Mutating a minibinder against a C-lysozyme inhibitor

The starting design is a 68-residue minibinder that lays three of its strands against a C-lysozyme inhibitor from Hyphomicrobiales. Every structure and binding outcome here is a computed prediction, with nothing measured.

Target sequence: MRFSLSLALFVLASAANATEAETAFLFDALHGKTPYHASWQKLMKLVQPTPDWLVQFNKNFDGVAGQMTTVTIEGKPYQISFVCKPTDCGEHKFVVLFDGNGERAYGALGGKDNEPAFFGAPTQAEQDAMAKAVKG

Starting design: QRRRRFYILSSAPVRVRRNGKSIDYLYSVVRDEDGNEYEQWEYRDDGNYYYSYYDKDGKQQDFEPEAQ

A model of the two together, with the target as the first chain:
């Protein structure tokens, strides 16, 4: 039996036991007037040149985005997510790292086989966390 | 379609949004028994699972996973 090979791809991960934060997507964090949305907008002004899939995402939220998850850096909680190029997610990914309340955002642009470019003046520890997420 | 055994290296839920419609996938990086890596996009609908595989160049492959 042949199944769809169409552009309209669907996945529903079984996250029934996840906390509400683990089921939220980047789209949800950027919805409305939040510190995450404000810091995201500031971050996007720094990303130059901007890949067209990231331009599209920032314009109308069309694209591919991950969940908001928590990462601990030097004992402090951060939230991390990503946007990537449709059908080429591993090689074209933008990782966003928010501090624990979303007031500051940092970015890493790259792929699994290259060194990322960093934005927003992240510390080395913040860079390391983002680089790991870019590769994974 | 060719059946392959894949080892999952990493997985993350992703949401694809287009024109106000959202579609959720499980995105995985997988490796076959020959050491080749692929992107696996898993879609679940009404208890059924559907898979699409892409190589490093973004080219779709005609694979089916072996039963897990």

Binder strand 2 runs along a target strand, with R15 and R17 forming backbone hydrogen bonds to target A65 and G63. The side chain of R15 lies against target F25 and F27, and that of R17 against F27 and F61. Binder A12, V14 and V16 cover a hydrophobic patch formed by target V64 and F82.

On strands 3 and 4, binder Y25 reaches target A8 and L9, Y27 and E39 meet target C89 and G90, and E37 forms a salt bridge with target K112. Each variant is compared with the parent sequence, meaning the best design so far, and replaces it only by scoring above it.

1. What happens when R15K and R18I on strand 2 are combined with Y25V on strand 3 and E37G on strand 4? Result: Computed binding stays about level, and the parent sequence is kept. K15 preserves the arginine's contacts, while V25 lets go of target A8 and L9 and G37 loses the salt bridge. The binder shifts, separating A12 from target F82 but adding contacts with target A65 and D62, which may offset the losses.

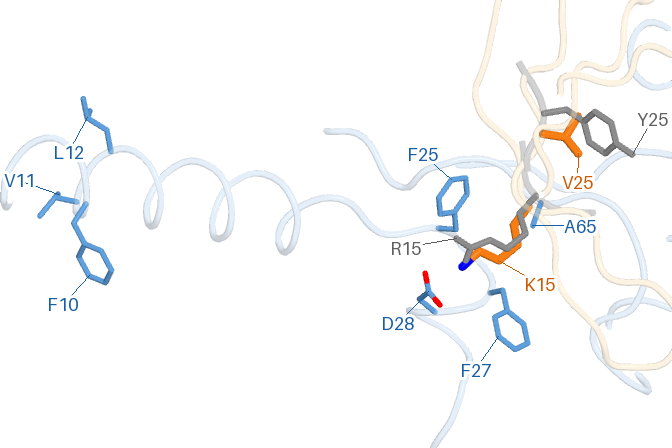
R15K and Y25V with target F10, V11, L12, F25, F27 and A65, showing old side chains in gray, new ones in orange and target residues in blue. These views use one predicted model apiece and draw its polar contacts as dashes; some don't hold up in repeat predictions, and the text doesn't count them.

2. How does the design fare with R17L on strand 2 and R44I on strand 4? Result: It is predicted to bind worse. L17 keeps the packing against target F27 and F61 and the backbone bond to G63, but cannot make arginine's side-chain hydrogen bonds to the backbone of target N60 and F61. That loss is the likelier cause, since position 44 makes no lasting target contact, though the two mutations are not separated here.

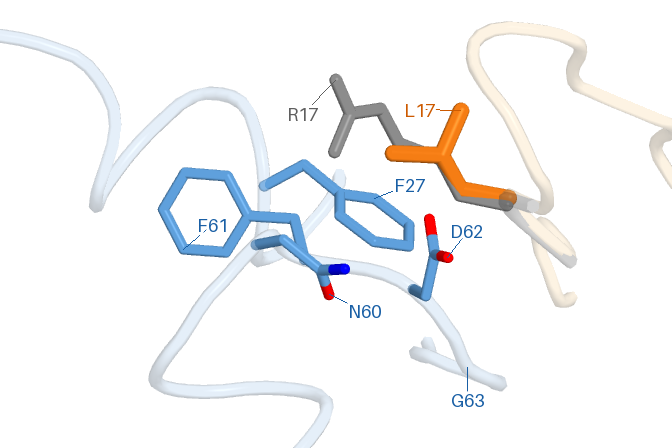
R17L with target F27 and N60 through G63.

3. What follows from N19G in a loop together with Y25F? Result: Computed binding goes down. G19 retains the backbone bond to target D62, whereas F25, lacking a hydroxyl, no longer holds target A8 and L9. Binder A12 also leaves target F82. Variant 1 loses these same contacts at no net cost, so they do not fully explain the drop.

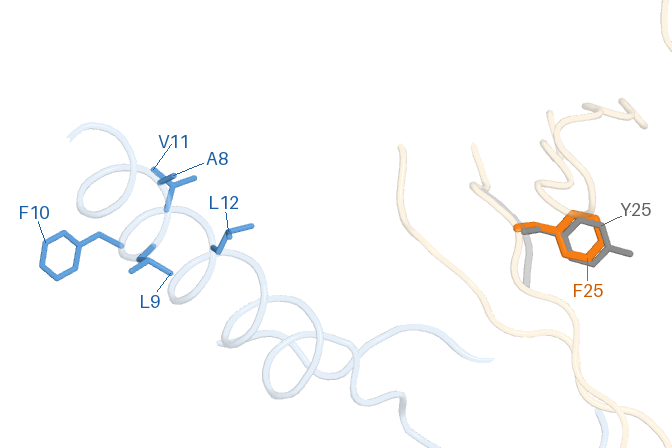
Y25F beside target A8 through L12.

4. What does R17I do on its own? Result: The variant scores below the parent sequence. In a shifted pose, isoleucine lies against target F27, F61 and D62 and keeps the backbone bond to G63. As with leucine, the side-chain hydrogen bonds to target N60 and F61 disappear, suggesting that hydrophobic packing does not repay their loss in this parent sequence.

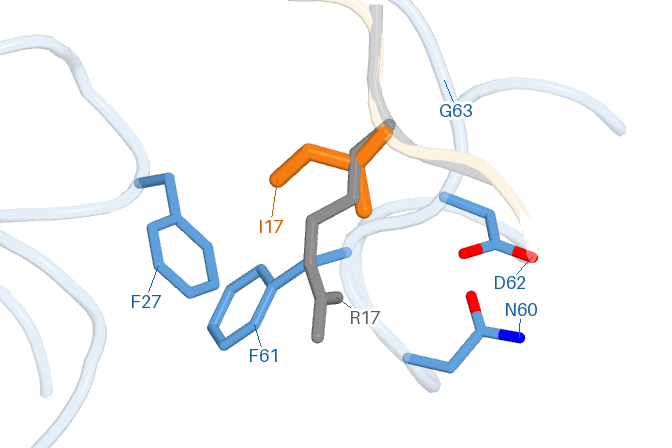
R17I among target F27, N60, F61, D62 and G63.

5. Where do P13I, D24E, E37D and E42A, spread over strands 2 to 4, take the design? Result: The predicted effect is negative. Unlike proline, I13 has a backbone NH, and it gains a backbone bond to target Q67 as well as packing against F25. E24 still meets target F25, D37 still pairs with target K112, and position 42 stays off the interface. The pose moves, but these contacts offer no clear reason for the decline.

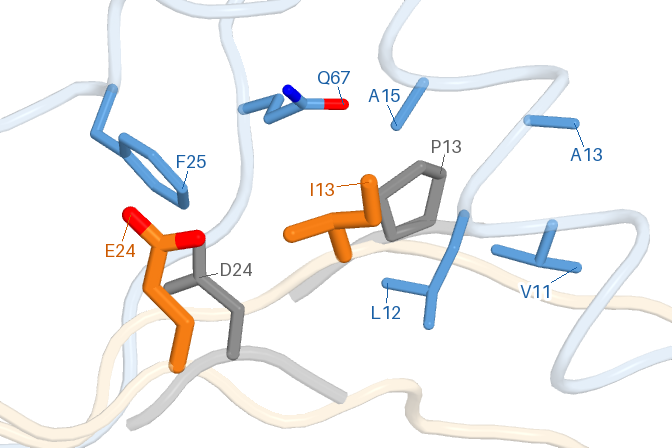
P13I and D24E with target V11, L12, A13, A15, F25 and Q67.

6. What comes of two conservative mutations, R18K on strand 2 and V29I on strand 3? Result: Computed binding goes up, and both enter the parent sequence. K18 only grazes target D62, as arginine does, while the larger I29 brushes target K135 in addition to K112. Such light contacts hardly explain the gain, which may come from the accompanying shift in pose. In this new parent sequence, binder R17 no longer shows its side-chain hydrogen bonds to target N60 and F61.

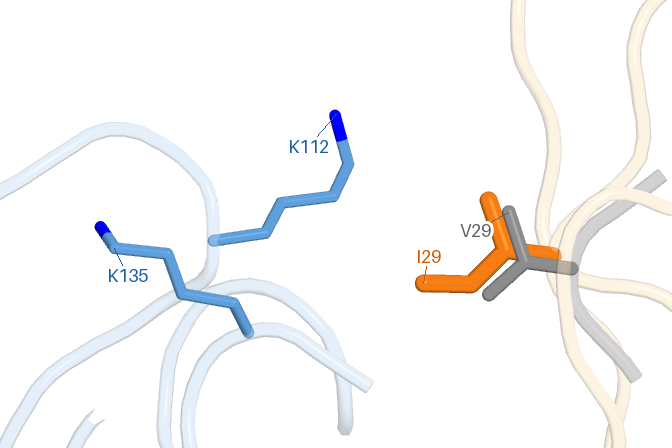
V29I near target K112 and K135.

7. How does this parent sequence respond to R17V? Result: The predicted effect is neutral, so R17 stays. The short valine loses target F61 but keeps F27 and the backbone bond to G63. Arginine may be easier to replace now that it has no side-chain hydrogen bonds to give up.

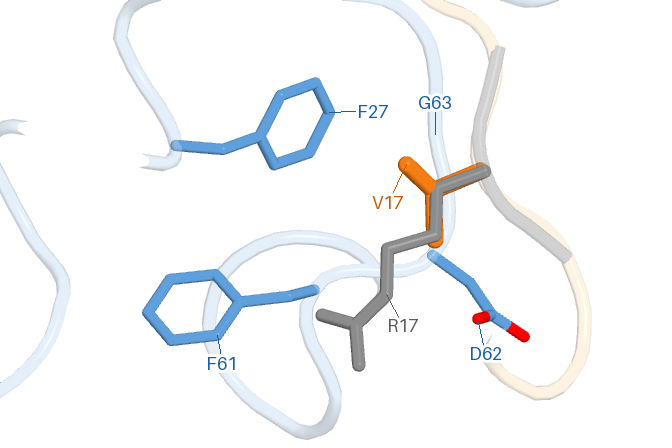
R17V with target F27, F61, D62 and G63, the old binder overlaid on the new pose.

8. What about R15L and K18Q, both on strand 2? Result: The pair is computed to be unfavorable. L15 keeps the packing against target F25 and F27 and the backbone bond to A65, and Q18 remains at the fringe of target D62. With the contacts unchanged, one possible cause is the removal of two positive charges near acidic target residues such as D28 and D62.

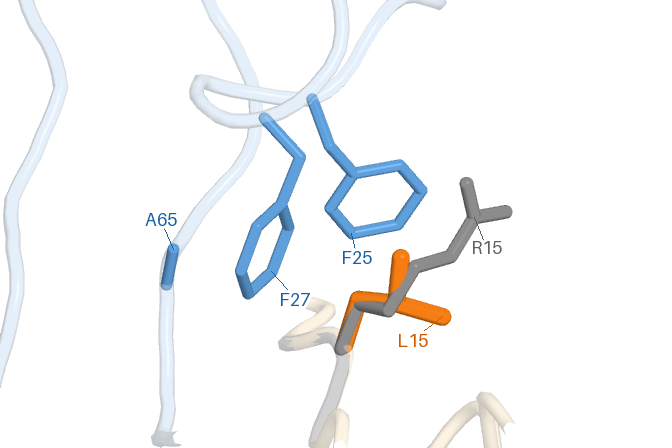
R15L with target F25, F27 and A65, the old binder overlaid on the new pose.

9. What if E37Q removes a negative charge from strand 4? Result: The variant scores level with the parent sequence and is not adopted. The salt bridge to target K112 dwindles to a glancing touch. That ion pair seems to contribute little, as is common when water competes for both charges.

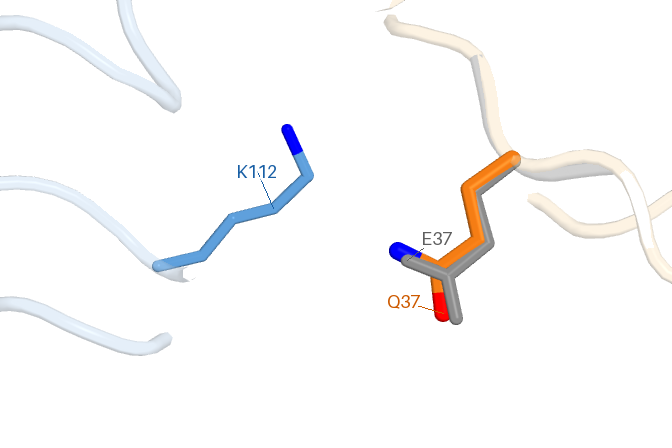
E37Q beside target K112, the old binder overlaid on the new pose.

10. How does an aromatic ring fare on strand 2, through R15F? Result: Computed binding goes down sharply. Arginine lies against target F25 and F27 while its backbone bonds to A65, but with phenylalanine the binder cannot be placed reliably, leaving no new contacts to interpret. A rigid ring may not fit where a flexible, charged chain does, even beside aromatic neighbors.

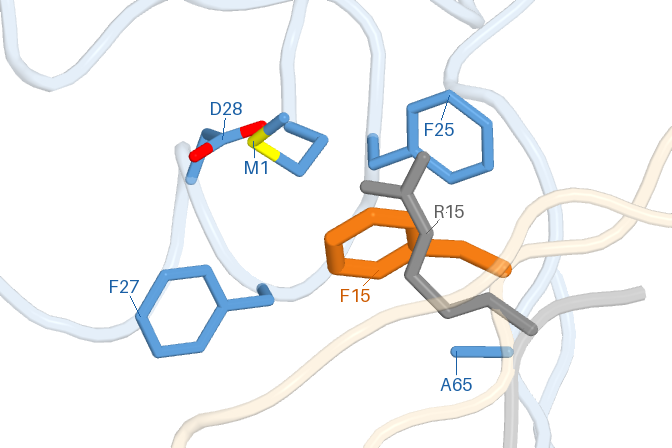
R15F with target M1, F25, F27, D28 and A65.

11. What does a small polar side chain do in R17N? Result: Predicted binding is about the same, and the parent sequence stands. N17 keeps the packing against target F27 and F61 and the bond to G63, and adds a hydrogen bond to the F61 backbone. The extra bond may only repay the cost of taking the amide out of water.

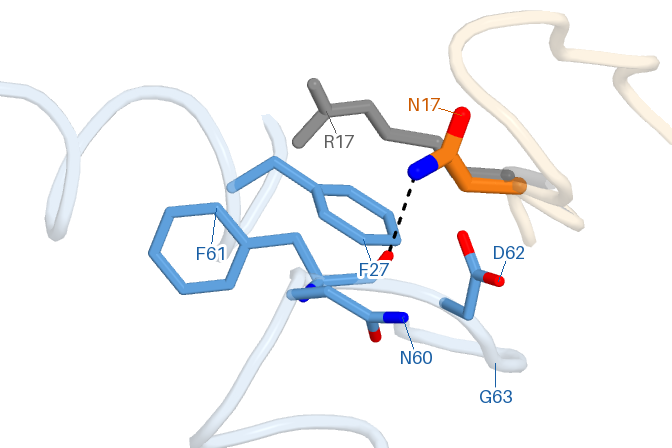
R17N with target F27 and N60 through G63.

12. What is the effect of two loop mutations, G20A and G58K? Result: They are computed to be neutral, and neither is kept. Position 20 still just skims target D62. K58 turns a faint contact with target T87 and D88 into packing and a salt bridge with D88, a gain perhaps offset by restraining the lysine or losing two flexible glycines.

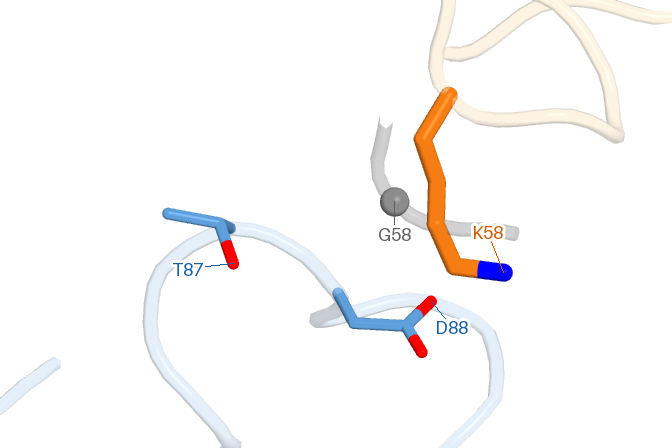
G58K beside target T87 and D88.

13. What happens when R17K exchanges one positive side chain for another? Result: Computed binding hardly moves, so arginine remains. Like valine, lysine loses target F61 while holding F27 and the backbone bond to G63. In this parent sequence, the F61 contact appears dispensable.

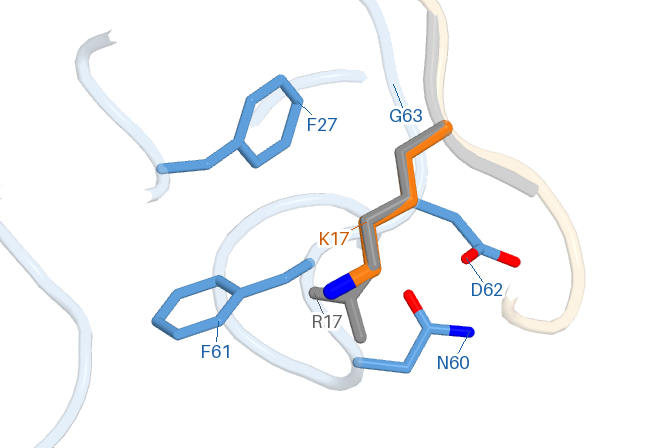
R17K among target F27, N60, F61, D62 and G63.

14. How do S10D, R15V and K18E on strand 2 combine with D24K on strand 3? Result: The variant is predicted to bind far worse. D10 still touches target G136 but loses serine's hydrogen bond to it. V15 keeps the contacts with target F25, F27 and A65, positions 18 and 24 remain marginal, and the pose shifts. The lost bond, the missing arginine and a more negative strand 2 are all plausible causes that this variant cannot separate.

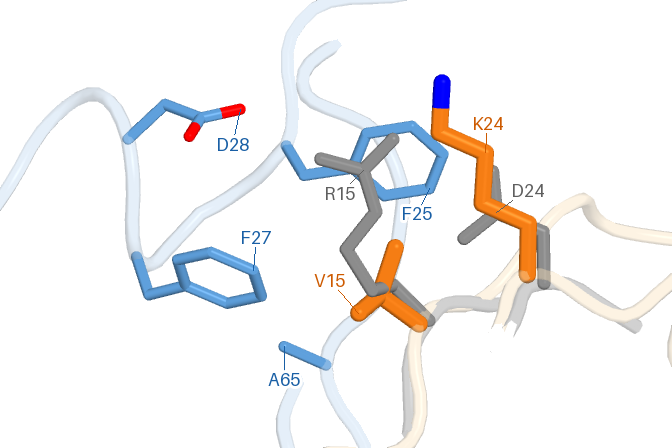
R15V and D24K with target F25, F27, D28 and A65.

15. What do the ring-bearing replacements N19Y, E37W, E39Y and Y54H bring? Result: The predicted effect is roughly nil, and none is carried forward. Y19 keeps the backbone bond to target D62, and W37 trades the salt bridge for packing against target K112, which binder I29 now also meets. Y39 leaves the like charge of target D88 and gives up bonds to the C89 and G90 backbone, instead contacting G90 and K112 and hydrogen-bonding to E91. On strand 5, H54 loses a faint touch with target T87. Gains and losses may cancel.

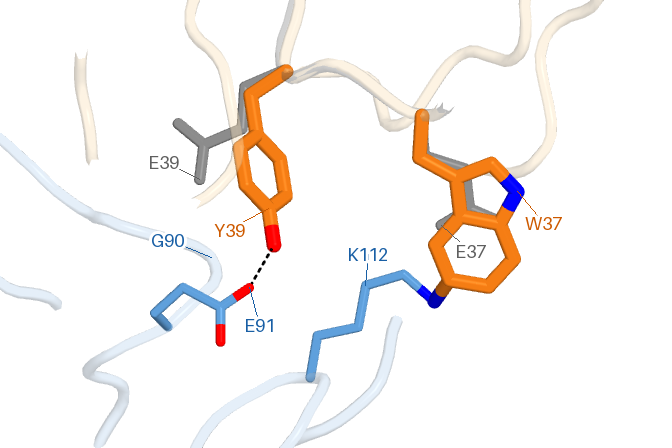
E39Y and E37W with target G90, E91 and K112, the old binder overlaid on the new pose.

16. Where do P13S, V16I and K18R on strand 2 lead when joined by Y27F on strand 3? Result: The variant scores alongside the parent sequence, which stays. S13 gains target F25 and a backbone bond to Q67, I16 still covers target V64, and R18 remains peripheral. F27 of the binder keeps target C89 but lacks the hydroxyl that bonds to G90. Binder V14 and R17 also lose target V64 and F61, respectively, so this looks like another even trade.

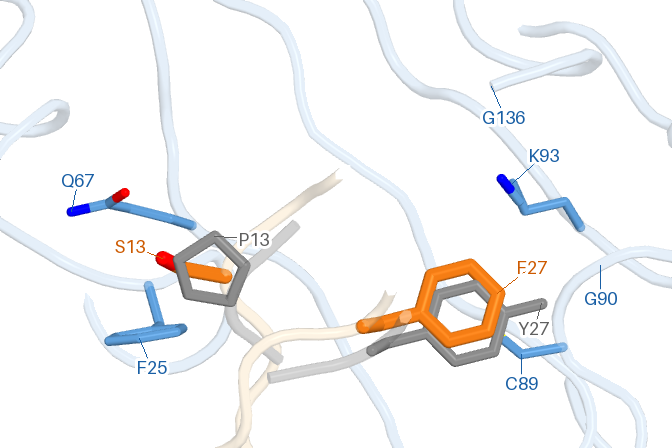
P13S and Y27F with target F25, Q67, C89 and G90.

17. What happens when R17V is joined by W41Y on strand 4 and the loop mutations N19D and A67E? Result: The combination is computed to be favorable, and all four pass into the parent sequence. V17 holds target F27, F61 and the G63 backbone. D19 keeps its backbone bond to target D62 despite their like charges. Y41 exchanges tryptophan's packing against target V64 and C89 for light contacts, and E67 has no stable partner. The smaller ring may let the binder settle into its shifted pose, but the contacts single out no mutation, and R17V alone is neutral.

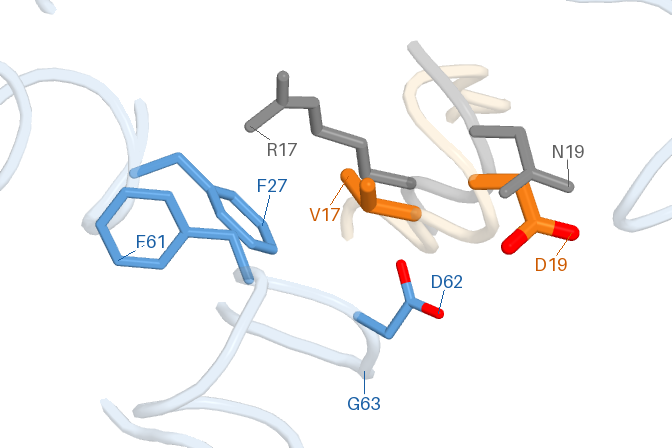
R17V and N19D with target F27, F61, D62 and G63, the old binder overlaid on the new pose.

18. What does shortening an acidic side chain on strand 4, through E39D, do? Result: The variant is predicted to bind better and becomes the parent sequence. D39 keeps the hydrogen bonds to the backbone of target C89 and G90 and stays near the like charge of D88, but no longer presses against D88 and C89. As the pose shifts, binder K56 gains a salt bridge with target D113, binder E37 approaches that same acid, and D24 leaves target F25. The shorter side chain plausibly makes the same hydrogen bonds from a more comfortable position.

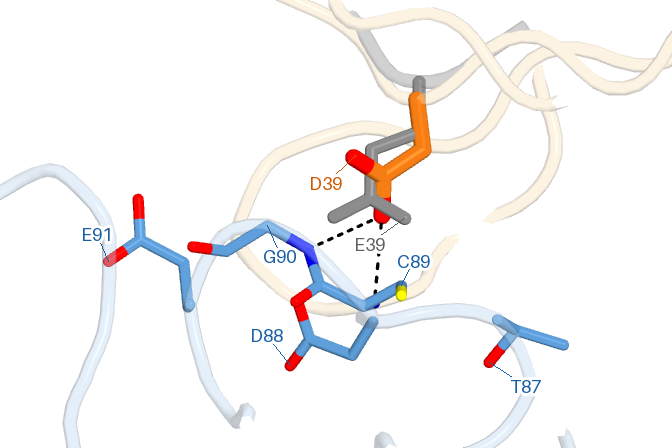
E39D beside target T87 through E91.

The best design overall is variant 18, which carries R17V, R18K, N19D, V29I, E39D, W41Y and A67E. It scores far above the starting design, and its interface is predicted with confidence.

Final design: QRRRRFYILSSAPVRVVKDGKSIDYLYSIVRDEDGNEYDQYEYRDDGNYYYSYYDKDGKQQDFEPEEQ

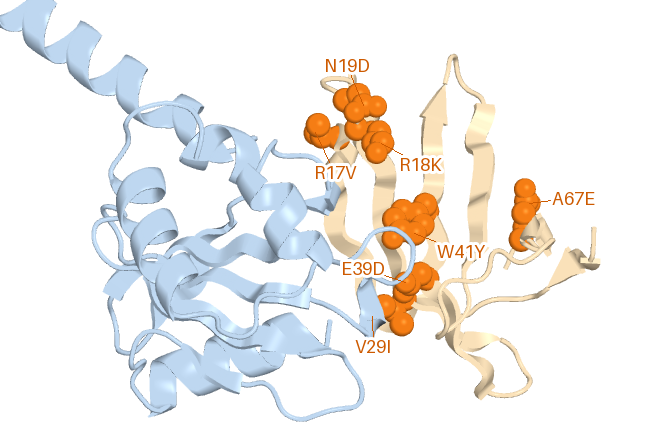
The final complex, with the target in pale blue, the binder in pale orange and side chains that differ from the start as orange spheres.

What, then, does this target want from a binder? The predictions favor a strand that pairs with target G63 and A65 through the backbone of binder positions 17 and 15, with small or branched hydrophobic residues at 12, 14 and 16 covering target V64 and F82. At position 15 they favor a long, flexible, positive side chain across target F25 and F27: arginine, or possibly lysine. Position 17 depends on context. Leucine and isoleucine variants fall behind where arginine makes side-chain hydrogen bonds, while valine, asparagine and lysine are tolerated once those bonds are absent.

At target C89 and G90, the predictions favor aspartate over glutamate at binder position 39 to accept backbone hydrogen bonds, with an aromatic residue at 27 alongside. The best design also keeps S10 bonded to target G136 and has K18, I29 and Y41, though none of these is tested alone.

The predictions argue against phenylalanine at position 15 and, less directly, against aliphatic residues there or stripping positive charge from both 15 and 18. They also caution against relying on a single salt bridge, since removing the one to target K112 or adding one to D88 leaves computed binding about where it is.